Reading a nanobody interface on an RNA-binding PAS-domain protein from Mycolicibacterium

The target is an RNA-binding protein with a PAS domain from Mycolicibacterium.

Target sequence: MPDGDGPAVDEAGPPQMHVGWFRFFADDERWDWSPEAQPVDRERVTRLLDGQRTATQPFTARDRIVDERGEVHDVAVVGHPLSDDGKVVGTQGVYVHVAPADAIRQQSISAAVAEIAENRSAIEQAKGMLMLIYRLDADQAFDLLKWRSQETNTRLRNLAAQLTADVVAMDYGDTLPTRAQFDEILLTAHLRIPDTG

Starting nanobody, the first baseline: EVQLVESGGGLVQPGGSLRLSCAASGGTSSLSKMGWFRQAPGKEREFVAAIFVVVGLGAYADSVKGRFTISADNSKNTAYLQMNSLKPEDTAVYYCAKGSDGRYSDWGQGTLVTVSS

Predicted structure:
Amino acid sequence: MPDGDGPAVDEAGPPQMHVGWFRFFADDERWDWSPEAQPVDRERVTRLLDGQRTATQPFTARDRIVDERGEVHDVAVVGHPLSDDGKVVGTQGVYVHVAPADAIRQQSISAAVAEIAENRSAIEQAKGMLMLIYRLDADQAFDLLKWRSQETNTRLRNLAAQLTADVVAMDYGDTLPTRAQFDEILLTAHLRIPDTG
Amino acid sequence: EVQLVESGGGLVQPGGSLRLSCAASGGTSSLSKMGWFRQAPGKEREFVAAIFVVVGLGAYADSVKGRFTISADNSKNTAYLQMNSLKPEDTAVYYCAKGSDGRYSDWGQGTLVTVSS
């Protein structure tokens, strides 16, 4: 549902892309959808997720659907486990539905998938750096990152991305920067997070 | 269940020093993250300092940075707050808190620090 009174898109015009989010709760088989989700997209995503509703790992799924006019639609989902207290209770994610095919539609699907994957990569990169800097295992490194996120009331992904950017910007001589330099970066990274959201 | 007992509060002159201690007992967890908070009369509780104990990394409110130092001794299950260059505006009841999964869930009773001539 595009918000606003902008010019109407002609239905006979270029391909359209619909993006939304979903959550599935296995206990009562309940779905939550983004407000813009069309019934046909809900049905397509539900079918795509058959067998993935309690997946224990992140996943992607794609399907091609031919409508009653013979036009091809691509639907893609990027999903991951919905967890409560360390147990998988369902699945959540985002979907992309791109109207009939051309090169622009394929490019749009790839861009949406790349954005979601980039977000998860930032957290893993930050964990790896903290493991090296502070000689921590992965759980301890995640706990350290989470501690800073909670103490500064910043989103974990944003903090991880900023920490990564700060470390990349450091001078890479023949030796790593000092522990004190890393400490300062970790303690102040939240102050450098761009105000874009 | 964890019990936190603060000690070391008292009356001190401006410019003086105090060391607060927070002994933890009764839990099965070692120290993981500890914090100190304070509440002056008629004001809301405010953050003072916190420590991520595994690596000894401390974070401080701007108002105390450079004057206060947080530390922890896992062998004694105790966190400390060294307060130097004390000012009258540091007068408050100081609370220690212990974090676990989530936010600070365990709190001490508080110890009064009065900075006055």

Every structure and ranking below is a prediction model's opinion of the interface and not a laboratory measurement; residues are numbered sequentially along each chain.

The first candidate carried leucine in place of Phe52, in the second binding loop (CDR2) of the nanobody. In the baseline, Phe52 lay against the target's Asp143, Leu144 and Trp147. The candidate ranked far worse, and the baseline stood. The model could not place the complex with any confidence, so no new contacts can be read. Leucine is also greasy but is smaller and has no aromatic ring, which may leave this surface poorly filled.

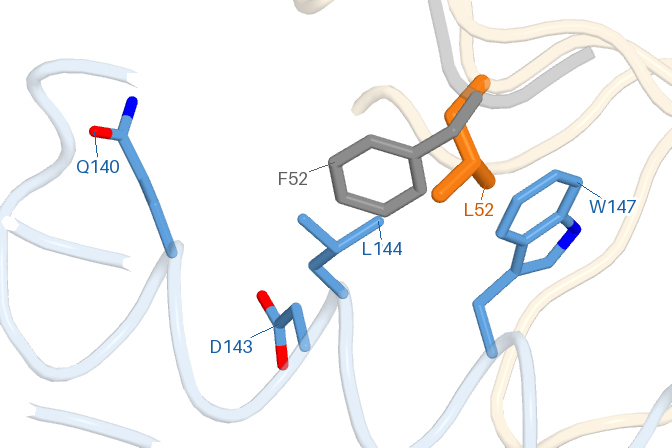
Leucine in place of Phe52 (new side chain orange, old one gray), laid onto the baseline's pose beside the target's Gln140, Asp143, Leu144 and Trp147 (blue). Only one of the repeated predictions is pictured each time, with dashes for its possible hydrogen bonds; the text follows the consensus of the predictions, so the two can differ.

The next edit was leucine in place of Val54, two positions along the same loop. Val54 made only glancing contact with the target's Leu136 and Gln140. With the edit, the nanobody is predicted to bind more tightly, and Leu54 was carried forward into the baseline. The new side chain sat firmly against the same two residues. A likely reason is size: leucine is one carbon larger than valine and offers more nonpolar surface to Leu136.

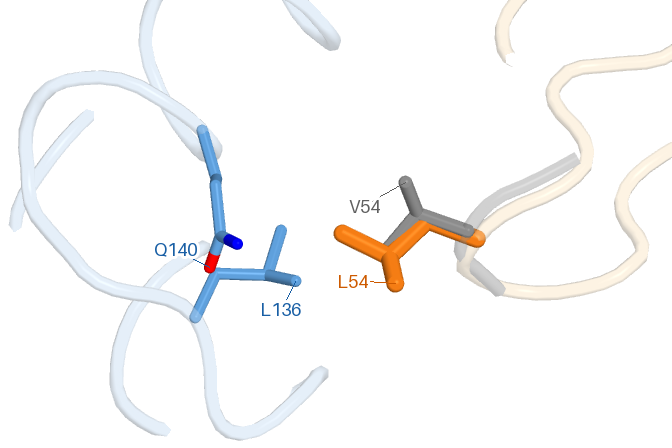
Leucine in place of Val54, with the target's Leu136 and Gln140.

Leucine in place of Phe52 was then tried again, now in the baseline carrying Leu54. Phe52 still rested on the target's Asp143, Leu144 and Trp147. Predicted affinity was again far lower, and the baseline was kept. As before, the model gave no trustworthy placement. The improved neighbor evidently did not make up for the missing ring, which fits the idea that an aromatic side chain matters here.

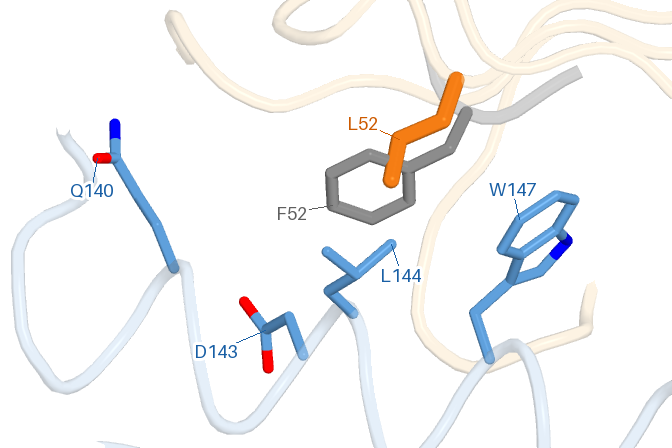
Leucine in place of Phe52 in the baseline with Leu54, near the target's Gln140, Asp143, Leu144 and Trp147.

Another candidate had isoleucine in place of Leu54, the residue now lying against the target's Leu136 and Gln140. It ranked level with the baseline, which was left unchanged. Isoleucine kept contact with both residues. The two side chains have the same number of carbons and are equally nonpolar, so a similar result is unsurprising.

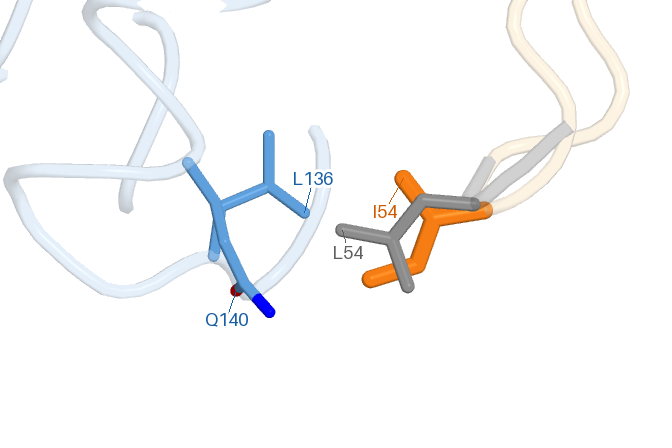
Isoleucine in place of Leu54, with the old binder laid onto the new pose, near the target's Leu136 and Gln140.

Tryptophan in place of Phe52 came next. The phenylalanine's partners were unchanged: Asp143, Leu144 and Trp147 of the target. This candidate ranked far worse, so Phe52 stayed. Once more the predicted complex was too uncertain to yield contacts. Tryptophan is aromatic but considerably bulkier than phenylalanine, which suggests that the space here is limited and that a ring alone is not enough.

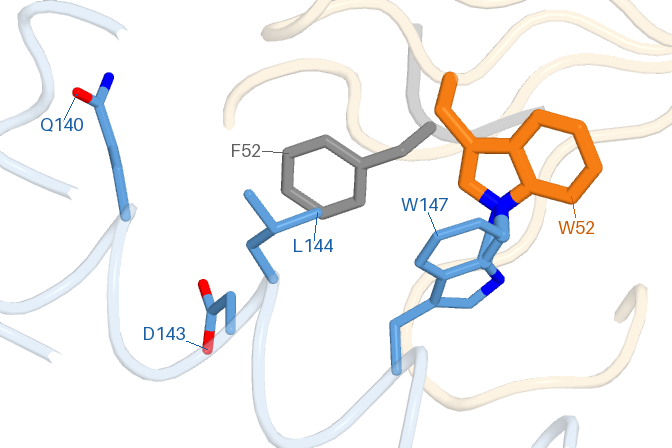
Tryptophan in place of Phe52, near the target's Gln140, Asp143, Leu144 and Trp147.

The following edit put aspartate in place of Gly56, also in CDR2. Glycine has no side chain beyond a hydrogen, and Gly56 made no lasting contact with the target. The candidate is predicted to bind more tightly, and Asp56 joined the baseline. The contacts explain this only in part: Asp56 came just within reach of the target's Arg179. Their opposite charges may attract each other, but so slight a contact is weak evidence.

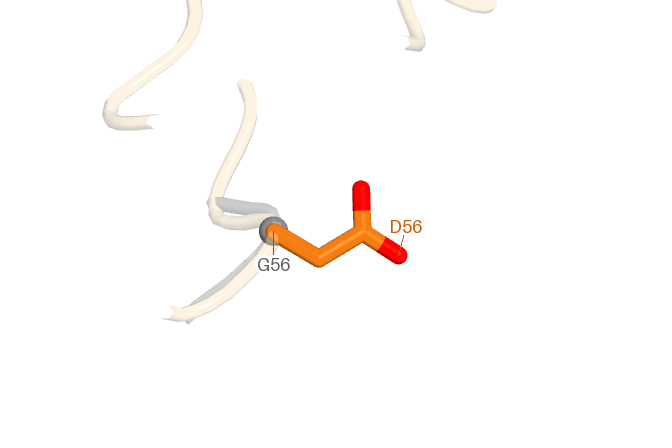
Aspartate in place of Gly56, with no target residue close enough to be drawn.

Attention then moved to the third binding loop (CDR3), with lysine in place of Tyr104. The tyrosine both hydrogen-bonded to the target's Glu151 and lay against it. Predicted affinity fell by a wide margin, and the baseline was retained. Lys104 held no lasting contact with the target. Its positive charge might have been expected to suit Glu151, but it lacks tyrosine's ring, and charge alone seems not to have replaced what was lost.

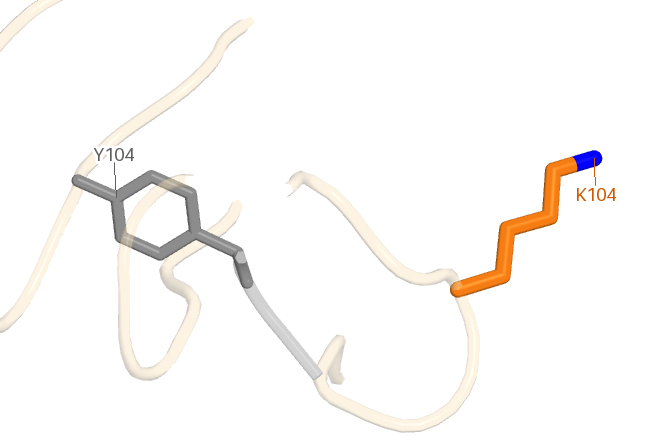
Lysine in place of Tyr104, with the old binder laid onto the new pose and no target residue close enough to be drawn.

In CDR2 again, one candidate had arginine in place of Val55. The valine side chain nestled against the target's Tyr134 and Leu136, while the residue's backbone hydrogen-bonded to Arg179. The candidate ranked far worse and was set aside. No dependable pose emerged. Arginine is much larger than valine and brings a positive charge close to the target's own Arg179, so both crowding and repulsion are plausible causes.

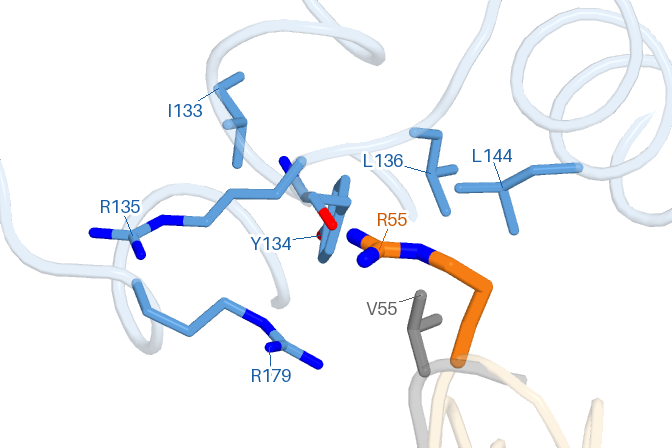
Arginine in place of Val55, laid onto the baseline's pose near the target's Ile133, Tyr134, Arg135, Leu136, Leu144 and Arg179.

Glycine in place of Phe52 was another edit to the residue lying on the target's Asp143, Leu144 and Trp147. The result was a far weaker predicted binder, and Phe52 remained in the baseline. The model again failed to commit to an arrangement of the two proteins. Glycine removes the whole side chain, and with it everything that could cover this patch.

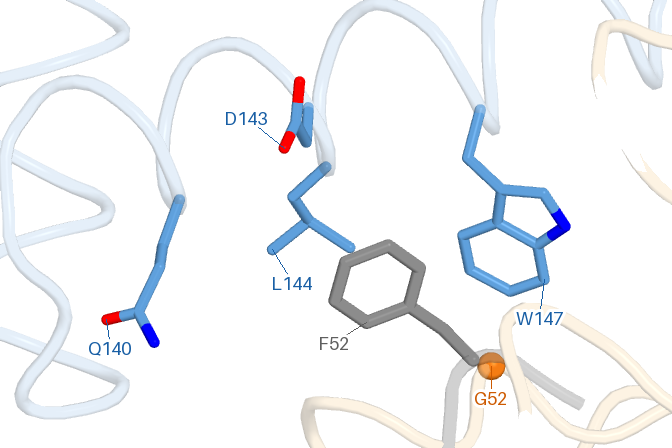
Glycine in place of Phe52, near the target's Gln140, Asp143, Leu144 and Trp147.

A further candidate placed tyrosine at the start of this stretch, in place of Ala50. The small alanine just brushed the target's Trp147 and Glu151. It ranked far worse, leaving the baseline as it was. The predicted placement was too unsure to show what Tyr50 touched. The likeliest problem is bulk, since a large ring was put where a single methyl group already met the target.

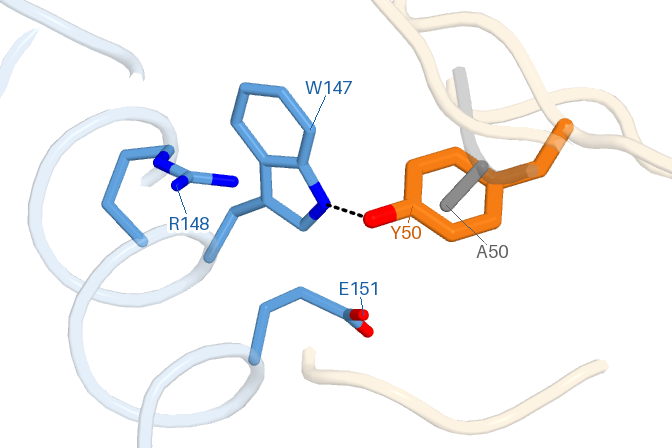
Tyrosine in place of Ala50, near the target's Trp147, Arg148 and Glu151.

Phenylalanine in place of Tyr104 was a much smaller change. It keeps the ring and removes only the hydroxyl group from a residue that hydrogen-bonded to the target's Glu151 and lay against it. Even so, predicted affinity was far lower, and Tyr104 was kept. The complex had no reliable pose. Phenylalanine cannot make a side-chain hydrogen bond, so the bond to Glu151 appears to matter. Taken with the lysine result, this suggests that the ring and the hydroxyl are both needed.

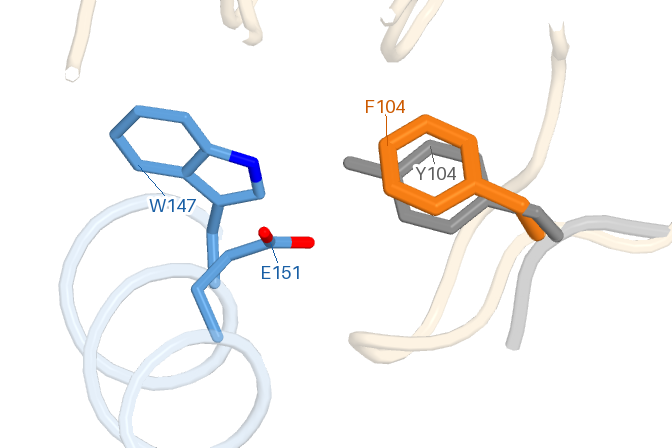
Phenylalanine in place of Tyr104, laid onto the baseline's pose near the target's Trp147 and Glu151.

Also in CDR3, arginine was tried in place of Gly99, which had no lasting contact with the target. The candidate ranked better, and Arg99 was carried forward. It formed a salt bridge with the target's Glu151 and lay along Gln150. The probable gain is the pairing of opposite charges at a position that had previously contributed nothing directly.

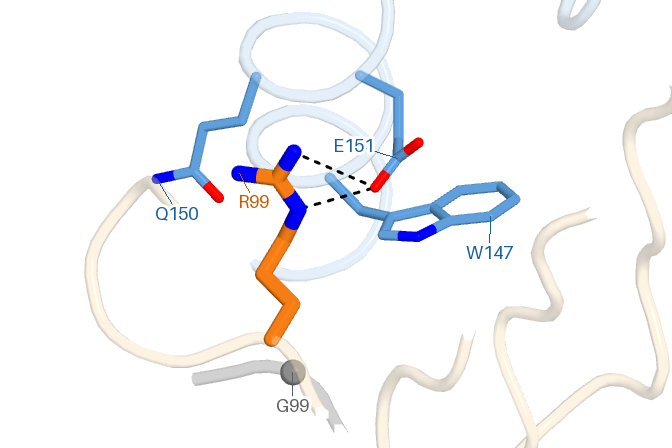
Arginine in place of Gly99, with the target's Trp147, Gln150 and Glu151.

The same position was then given the opposite charge, with aspartate in place of Arg99, the partner of Glu151 and neighbor of Gln150. This candidate is predicted to bind more weakly, so the arginine stayed. Asp99 left two negative charges near each other, its own and that of Glu151. Repulsion in place of attraction is the simple explanation.

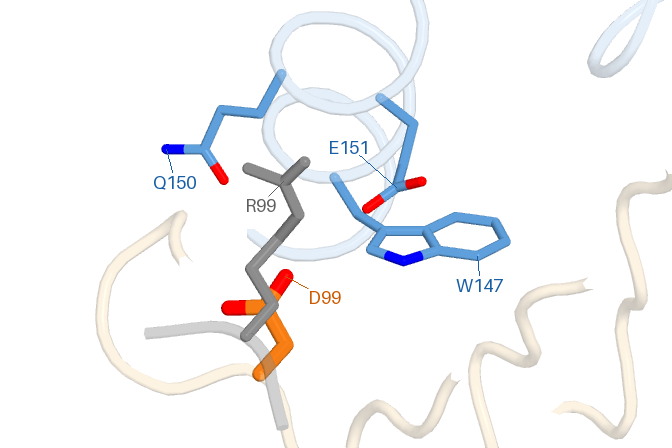
Aspartate in place of Arg99, near the target's Trp147, Gln150 and Glu151.

Asparagine in place of Phe52 was tested against this newer baseline, where the phenylalanine still covered the target's Asp143, Leu144 and Trp147. It ranked worse, and the baseline held. Here the contacts could be read: Asn52 still touched Leu144 and Trp147 but had lost Asp143, while the binder's Val55 gained contact with Leu144. Asparagine is smaller and polar, and probably a poorer match for the nonpolar Leu144 and Trp147.

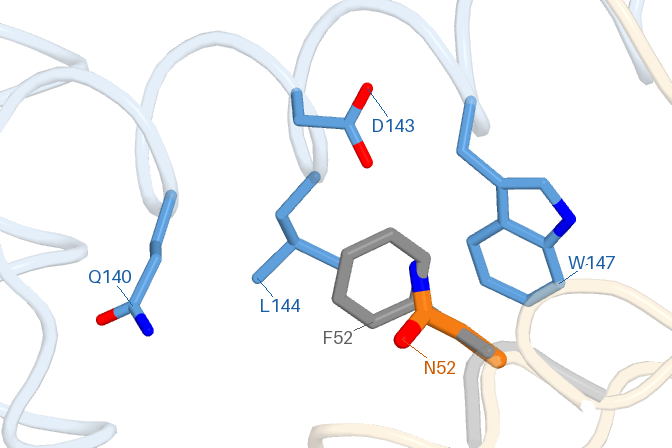
Asparagine in place of Phe52, near the target's Gln140, Asp143, Leu144 and Trp147.

Glycine in place of Asp101, in CDR3, was the next edit. In the starting design Asp101 had formed a salt bridge with the target's Lys146, but in the current baseline it had no lasting contact. The candidate ranked about the same, and Asp101 was retained. Gly101 touched nothing steadily either, so there was little for the edit to disturb.

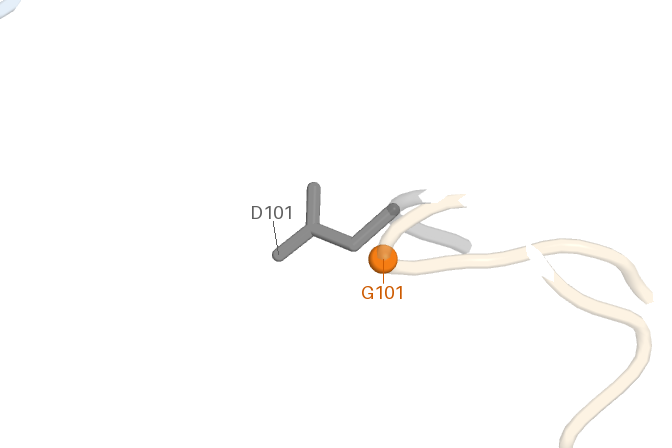
Glycine in place of Asp101, with no target residue close enough to be drawn.

Isoleucine in place of Leu54 was tried once more, now with Asp56 and Arg99 present. Leu54 still lay against the target's Leu136 and Gln140. The ranking did not shift appreciably, and the leucine was kept. Isoleucine's contact with both residues was looser this time, yet the prediction registered no cost. With the two side chains so alike in size and polarity, the model appears to treat them as near equals.

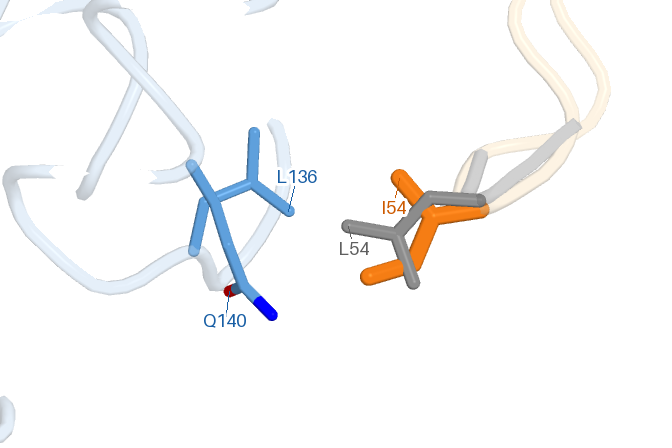
Isoleucine in place of Leu54 in the baseline with Asp56 and Arg99, near the target's Leu136 and Gln140.

The best design overall is therefore the starting nanobody with three edits: Leu54, Asp56 and Arg99. It ranked far better than the start, and its predicted interface is confident. Lys33 in the first loop (CDR1), never edited, now forms a salt bridge with the target's Asp143, where at the start it hydrogen-bonded to Gln150.

Best design: EVQLVESGGGLVQPGGSLRLSCAASGGTSSLSKMGWFRQAPGKEREFVAAIFVLVDLGAYADSVKGRFTISADNSKNTAYLQMNSLKPEDTAVYYCAKRSDGRYSDWGQGTLVTVSS

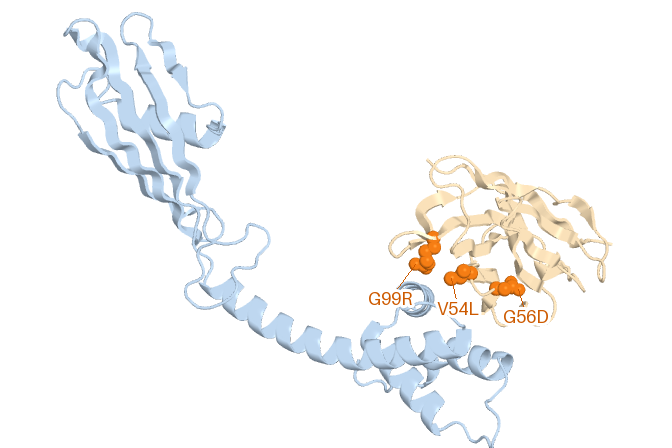
The whole complex of the best design, target pale blue and binder pale orange, with the side chains that differ from the start shown as orange spheres.

What the predictions favor is a nonpolar CDR2 flanked by charged and hydrogen-bonding groups. Position 52 wants phenylalanine: leucine, glycine, asparagine and the larger tryptophan all ranked lower. Position 54 suits a leucine or isoleucine against Leu136 and Gln140. Position 55 favors a small nonpolar residue such as valine over arginine, and position 50 should stay small, though each of these rests on a single replacement. Leu57, which lies against Trp147, Asp183 and Leu187, and Lys33 also contribute contacts but were not tested. In CDR3, tyrosine at 104 should be kept, and a positive charge at 99 suits Glu151 where a negative one does not. Aspartate at 56 helped for reasons that remain unclear, and position 101 seems tolerant. Above all, avoid oversized side chains at 50 and 52, and do not give up the ring or the hydroxyl at 104.